An antibody Fv against an HPr family phosphocarrier protein

The target is an HPr family phosphocarrier protein from an unclassified Quinella, possibly a single domain of it.

Target sequence: MKFAYKSKHHHRAAQLDTEPHTAHHAHEVSFIMVAKGVIGFRESAHIVKVAEKTGCSISIASGKKFGTDKSILSLVHLGIINGKSLVLNIKGARNEEAFREVAKIISGETDSNS

Starting antibody Fv: VH: EVQLVESGGGLIQPGGSLRLSCVVSGFDIDDYIMSWIRQAPGKGLEWVSVIFGAGQTYYADSVKGRFTISRDSSQNTLYLQMNSLRAEDTAVYYCARLDDGFDAWGQGTLVTVSS VL: DIQMTQSPSPLSASVGDRVTITCQASQDIYKFVNWYQQKPGKAPKLLIHDASNLQAGVPSRFSGSGSGTDFTFTISSLQPEDIATYYCQQLYSESLTFGGGTKVEIK

Modelled complex:
Amino acid sequence: MKFAYKSKHHHRAAQLDTEPHTAHHAHEVSFIMVAKGVIGFRESAHIVKVAEKTGCSISIASGKKFGTDKSILSLVHLGIINGKSLVLNIKGARNEEAFREVAKIISGETDSNS
Amino acid sequence: EVQLVESGGGLIQPGGSLRLSCVVSGFDIDDYIMSWIRQAPGKGLEWVSVIFGAGQTYYADSVKGRFTISRDSSQNTLYLQMNSLRAEDTAVYYCARLDDGFDAWGQGTLVTVSS
Amino acid sequence: DIQMTQSPSPLSASVGDRVTITCQASQDIYKFVNWYQQKPGKAPKLLIHDASNLQAGVPSRFSGSGSGTDFTFTISSLQPEDIATYYCQQLYSESLTFGGGTKVEIK
């Protein structure tokens, strides 16, 4: 069964910080990843801020559930914990920058401005 | 078509326990974020608890450790177990579904905690 | 917990008036504010999600705006059926906190 892996145009599966891959070739990219931590409210709020900063649309699929940067609650709803498989999709011109930031969150390397 | 029906409210002594139920129809309870929200007589809305599709739960500080949200997927029913009840828990308790916001609500069930 | 401070409360206005209700969050919550209408004896009704998006079937005289910490809910021309209490709510953190409410009355 495919994850909720959606693209209208071009797809390229790549990974960063979880596996040795990089993706930045089109306005839309997708990555198959394994989380190394929990994606709760704090992590989801950070993903939303990355989307705002970069102007990208960010979505995550896990199993049959789907979450986006338009709703913190939709991202928390995914129930992502350490070891859970997910598909990260990023749409926008600055998708490489967005990927670098989101990959840190998914890999368990949370924002440590604290 | 979408309906949420709360039950289990009533009069209870301080320190007592009560279990609220919310039977939903028109949607699968597992596909939505579900919540309890309460309103003391003449007062504003207060969020109480939420349960997410994957089973994660969160509670307001005022009820943490005393209340437990749960669901039964086979019965399409949401529950709130309320223990160690206090006078300040007196309120109408609403069951609500969260999508873009709390877009569907039950009618509420009254819990009165009084000696 | 994120506090939502709502003003004015209460508010009296005449039919046809522009009514403005504000909600201030204790921290930056981006656009994750919803607005609800509650009439006496009824459950709340969601009017606006994510600061500015009107729910289907909600009259266009209702609107919302804001980002960060300051949010505004507006009724462009108050109607008699708009007598209700209005609540903001944050959906940024796990506490899902409501504002204290603004009771709108016709004077």

The site is largely helical. It combines the nonpolar residues F41, A45, V48, I72, L73 and V76 with the polar K49, E52, K70 and H77. At the start, the heavy chain covers L73, V76 and H77, the light chain reaches A45, V48, K49, E52, K70, I72 and L73, and both touch F41.

Antibody residues are marked heavy or light and numbered sequentially along each chain; unmarked residues belong to the target. All structures and outcomes here are computed predictions, not laboratory measurements. Each variant is built on and compared with the baseline, the best design so far.

1. According to the prediction, heavy Y32->F + heavy I33->T makes the binder much worse at holding the target. In the baseline's CDR-H1, heavy I33 rests on L73 and H77, while heavy Y32 only grazes H77. The variant cannot be placed reliably. A smaller, polar threonine may suit this patch poorly, but the two mutations are not separated.

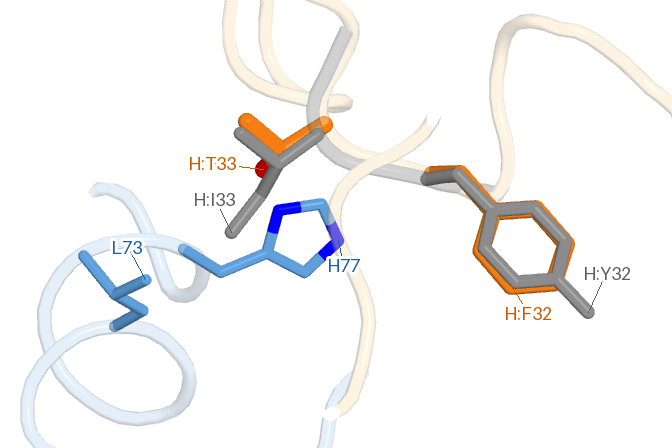
Heavy Y32->F + heavy I33->T is laid onto the earlier design's pose, with old side chains gray, new ones orange, and target L73 and H77 blue. Throughout, dashed lines are the polar contacts of just the one model drawn; a bond that most other predictions lack is treated as absent in the text.

2. With heavy Y58->I + light L96->Y, the binder is predicted to underperform the baseline by a wide margin. Beforehand, heavy Y58 in CDR-H2 lies against F41, and light L96 in CDR-L3 against L73. No dependable arrangement emerges afterward, so a lost aromatic contact and crowding by the new tyrosine are only possibilities.

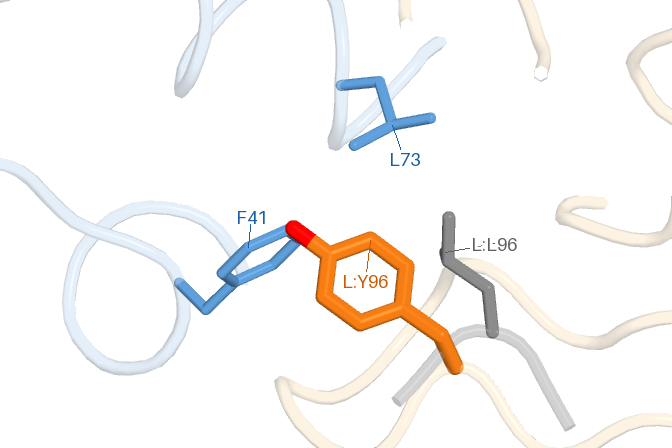
Light L96->Y is shown with target F41 and L73.

3. The heavy Y58->L + light D50->I variant's predicted binding falls far below the baseline's. The ring that meets F41 is again removed, along with a CDR-L2 carboxylate at the fringe of K70. Either packing or charge attraction could suffer, but the new complex is too uncertain to tell.

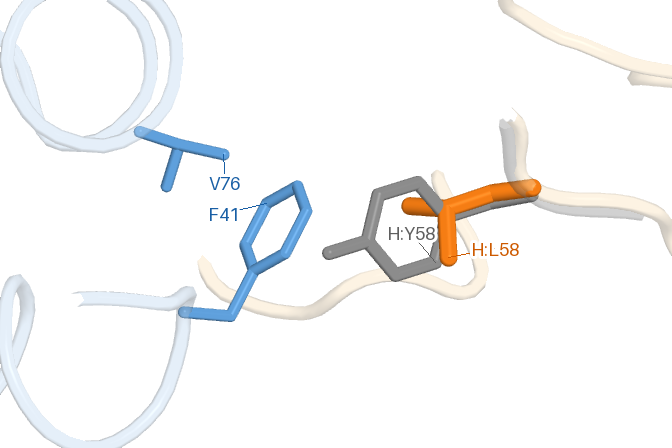
Heavy Y58->L is laid onto the earlier design's pose beside target F41 and V76.

4. In the prediction, light Y30->M makes the binder much better at holding the target. The CDR-L1 tyrosine touches V48 and E52; methionine keeps both and adds K49. Light Y92 also gains contact with K49, while heavy I33 leaves L73. A long, flexible side chain probably fits better along V48 and the hydrocarbon stems of the charged residues. This variant becomes the baseline.

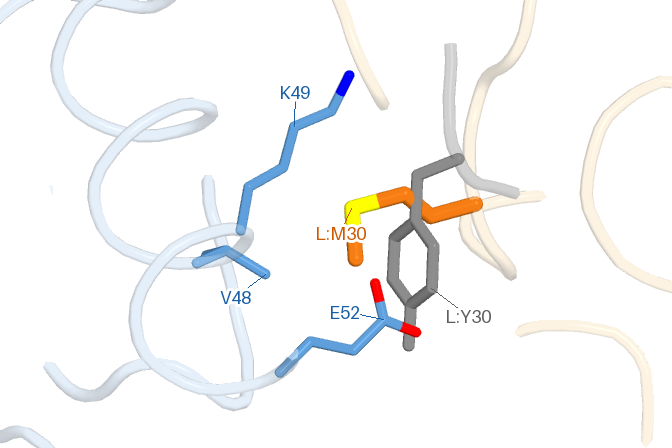
Light Y30->M is shown with target V48, K49 and E52.

5. With heavy I33->V + light S93->L, the modelled binder badly underperforms the baseline. Heavy I33 now sits against Y5 and H77, whereas the shorter valine only brushes F3 and H77. In CDR-L3, serine skims F41 and leucine does little more, skimming F41 and R42. Light Y92 also loses its packing against K49. Looser packing on both chains may explain the decline.

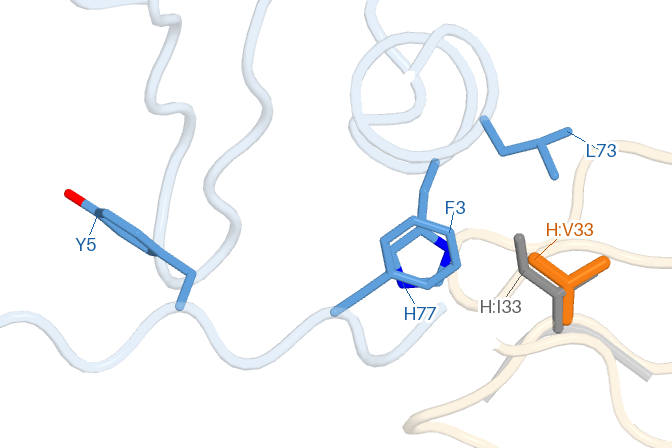
Heavy I33->V is shown with target F3, Y5, L73 and H77.

6. The heavy Y58->I + light Y92->F variant's computed binding is far poorer than the baseline's. Heavy Y58 covers F41 and V76 in the baseline, and light Y92 in CDR-L3 contacts A45, K49 and I72, with a hydrogen bond to K49. The variant has no well-defined position on the target. Losing the heavy-chain ring, the light-chain hydroxyl or both could be responsible.

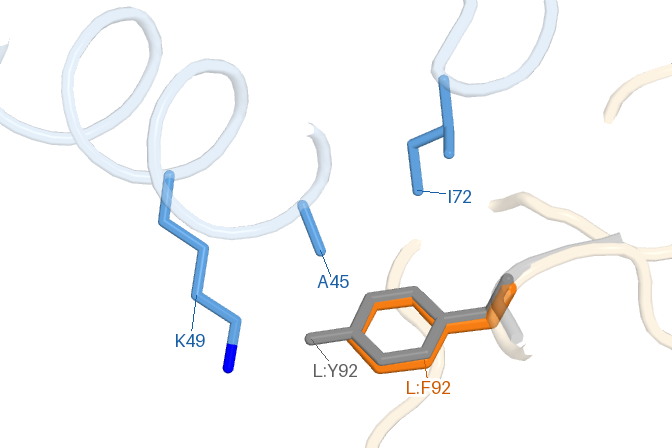
Light Y92->F is laid onto the earlier design's pose beside target A45, K49 and I72.

7. Light M30->V + light Y92->F is predicted to weaken the binder's hold. Valine retains E52 but no longer reaches V48 or K49. Phenylalanine preserves the tyrosine's packing but lacks the hydroxyl to bond with K49. Light D28 also comes close to the similarly charged E52. Each change could contribute, and the baseline stands.

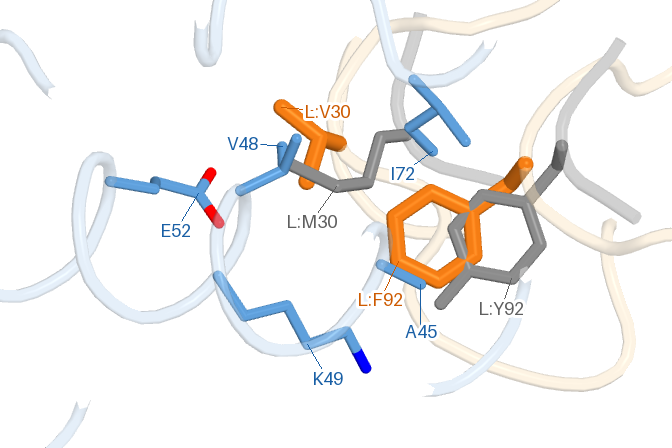
Light M30->V + light Y92->F is shown with target A45, V48, K49, E52 and I72.

8. With heavy F52->L + light L91->V, the binder is expected to outperform the baseline. In CDR-H2, phenylalanine spans F41, L73, V76 and H77, while leucine keeps only V76. In CDR-L3, valine settles against L73, where leucine merely grazes I72 and L73. Heavy I33 gains V76, but heavy Y58 loses F41 and heavy Q56 loses its hydrogen bond to the V76 backbone. The contacts do not readily explain the gain, though smaller side chains may let the antibody seat differently. Both mutations are carried forward.

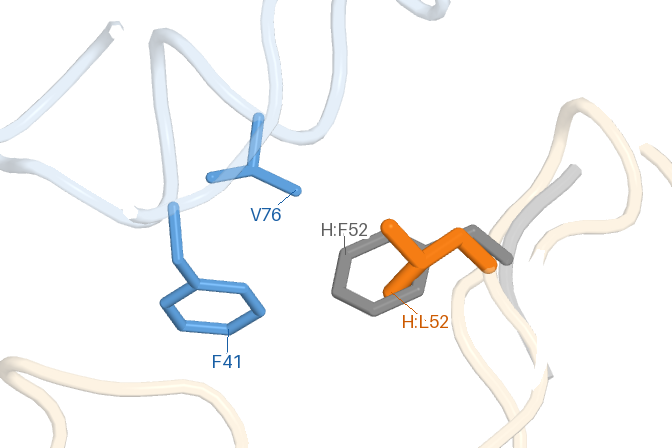
Heavy F52->L is shown with target F41 and V76, the old binder laid onto the new pose.

9. The light Y92->L variant's predicted binding falls short of the baseline's. Both side chains contact A45 and I72 here, so the contacts leave the difference unexplained. A broad ring may cover this surface better than a branched chain. The tyrosine stays.

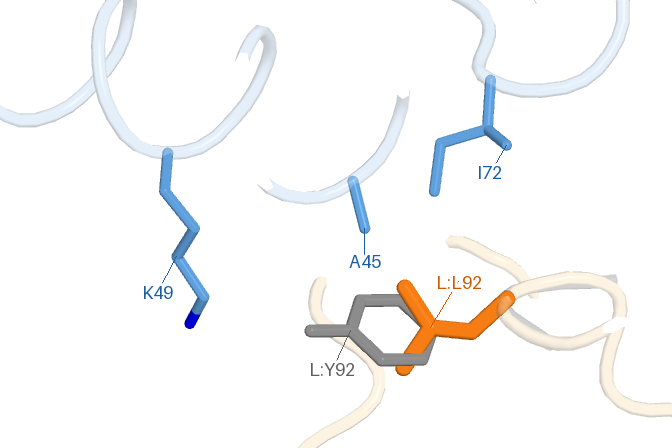
Light Y92->L is shown with target A45, K49 and I72.

10. According to the prediction, heavy I33->L + heavy D99->Y improves the binder's hold. Isoleucine meets only V76 in this baseline, while leucine reaches F41, V76 and H77. In CDR-H3, an aspartate that hardly reaches L73 gives way to a tyrosine that lies against H77 and forms a backbone hydrogen bond to it. Fuller coverage of this patch is a plausible cause, with neither mutation isolated. The pair enters the baseline.

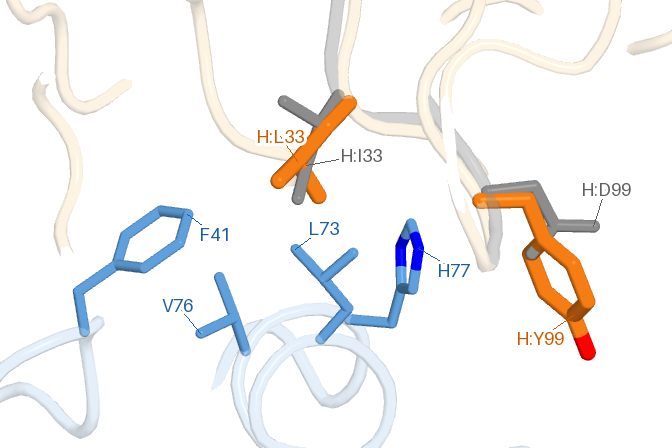
Heavy I33->L + heavy D99->Y is shown with target F41, L73, V76 and H77.

11. With heavy Y99->L, the modelled binder performs about like the baseline. Leucine only brushes L73 and H77, giving up the tyrosine's packing and backbone bond. H77 also loses heavy L33 and a backbone bond from heavy L98, but gains heavy Y32. The bond between light Y92 and K49 disappears too. The ring of heavy Y99 thus seems dispensable, although the baseline keeps it.

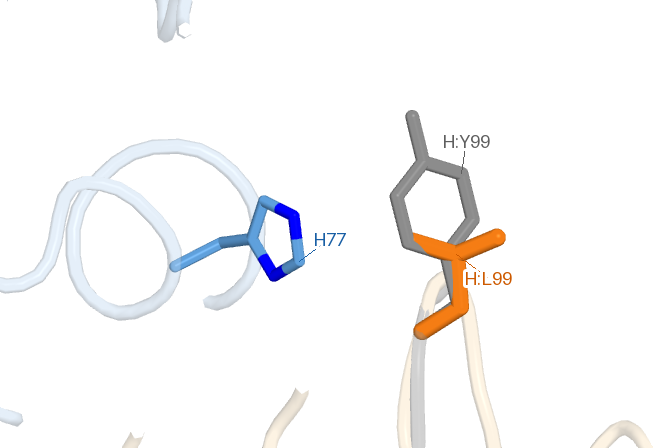
Heavy Y99->L is shown with target H77.

12. On the current baseline, the light Y92->L variant again underperforms in predicted binding. Leucine keeps A45 and I72 but loses both packing and hydrogen bonding with K49. Since variant 9 declines without that bond at stake, and variant 11 tolerates its loss, the tyrosine's size and shape probably matter as well.

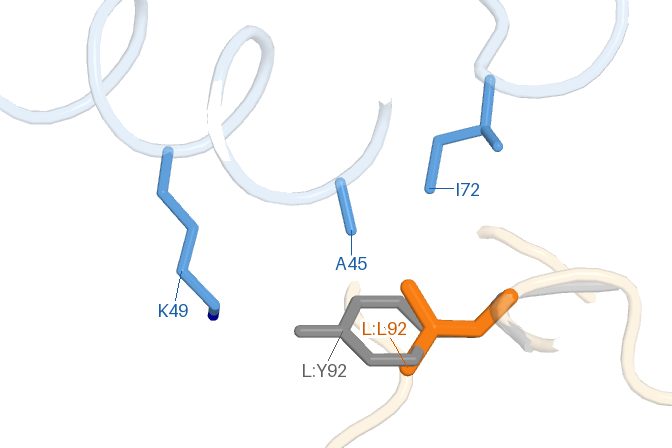
Light Y92->L is shown beside target A45, K49 and I72.

13. Light K31->E + light E94->F is predicted to make the binder far worse at holding the target. Light K31 in CDR-L1 lies along K70 and hydrogen bonds to its backbone, while light E94 in CDR-L3 rests on F41. No trustworthy complex results from the mutations. The charge reversal may disrupt the backbone bond, or the new ring may crowd F41.

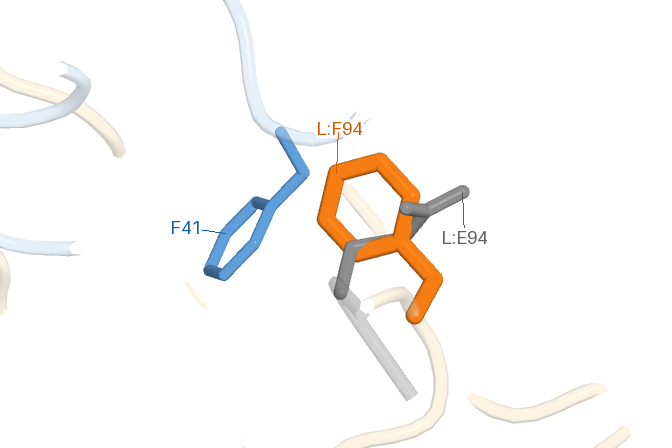
Light E94->F is shown with target F41.

14. With heavy D100->I, the binder is expected to perform much like the baseline. Either CDR-H3 side chain makes only glancing contact with L73. Elsewhere, heavy Y32 gains H77 and light D50 gains S71, while heavy L33 loses H77, heavy A54 loses G79, and heavy L98 loses its backbone bond to H77. The position appears peripheral, and the mutation is not kept.

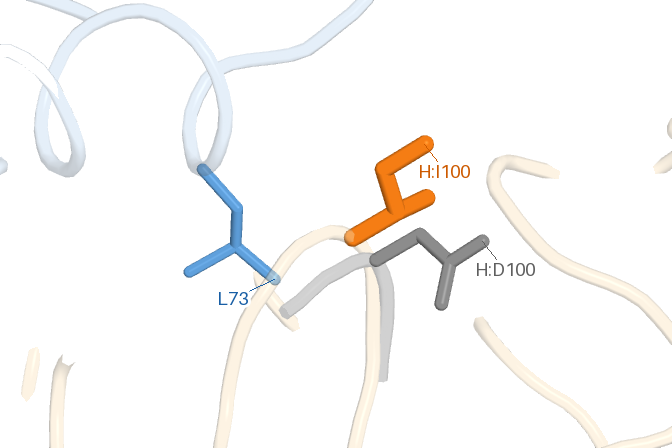
Heavy D100->I is shown with target L73.

15. The heavy Y99->W + light Y92->L variant's computed binding trails the baseline's. Tryptophan preserves the packing and backbone bond at H77. Leucine holds only I72, losing A45 and both interactions with K49. The light mutation is the likelier cause, since it is unfavorable alone in variant 12.

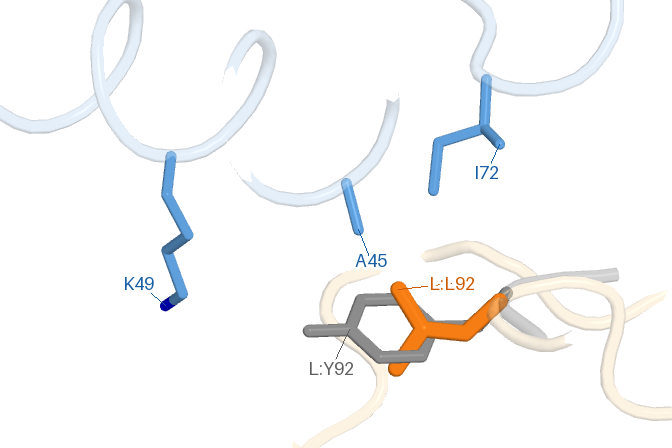
Light Y92->L is shown near target A45, K49 and I72.

The best design overall is variant 10, which carries heavy I33->L + heavy F52->L + heavy D99->Y + light Y30->M + light L91->V. Its predicted binding is far better than that of the start, and its interface is modelled with confidence.

Final sequence: VH: EVQLVESGGGLIQPGGSLRLSCVVSGFDIDDYLMSWIRQAPGKGLEWVSVILGAGQTYYADSVKGRFTISRDSSQNTLYLQMNSLRAEDTAVYYCARLYDGFDAWGQGTLVTVSS VL: DIQMTQSPSPLSASVGDRVTITCQASQDIMKFVNWYQQKPGKAPKLLIHDASNLQAGVPSRFSGSGSGTDFTFTISSLQPEDIATYYCQQVYSESLTFGGGTKVEIK

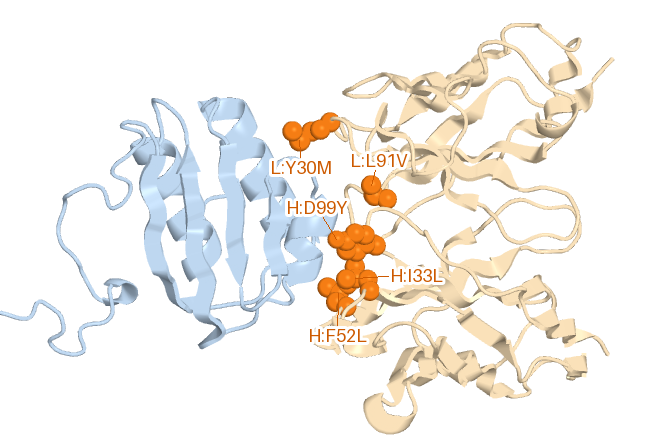
The whole final complex is shown with the target pale blue, the binder pale orange, and side chains that differ from the start as orange spheres.

The predictions favor well-fitted nonpolar packing supported by hydrogen bonds. The clearest preferences are a flexible methionine at light 30, across V48, K49 and E52, and a tyrosine at light 92, over A45, K49 and I72. Light K31 and light F32 cover the region around K70, light E94 and light L96 meet F41, and heavy L98 meets L73. Two pairs are favored jointly: the smaller heavy L52 and light V91 against V76 and L73, and heavy L33 with heavy Y99 around H77. Leucine serves about equally at heavy 99, as does isoleucine at heavy 100.

The predictions argue against leucine at light 92. On the less direct evidence of paired mutations, they also discourage shortening heavy 33 or light 30, removing the hydroxyl of light Y92, making heavy Y58 aliphatic, and combining a charge reversal at light 31 with an aromatic ring at light 94.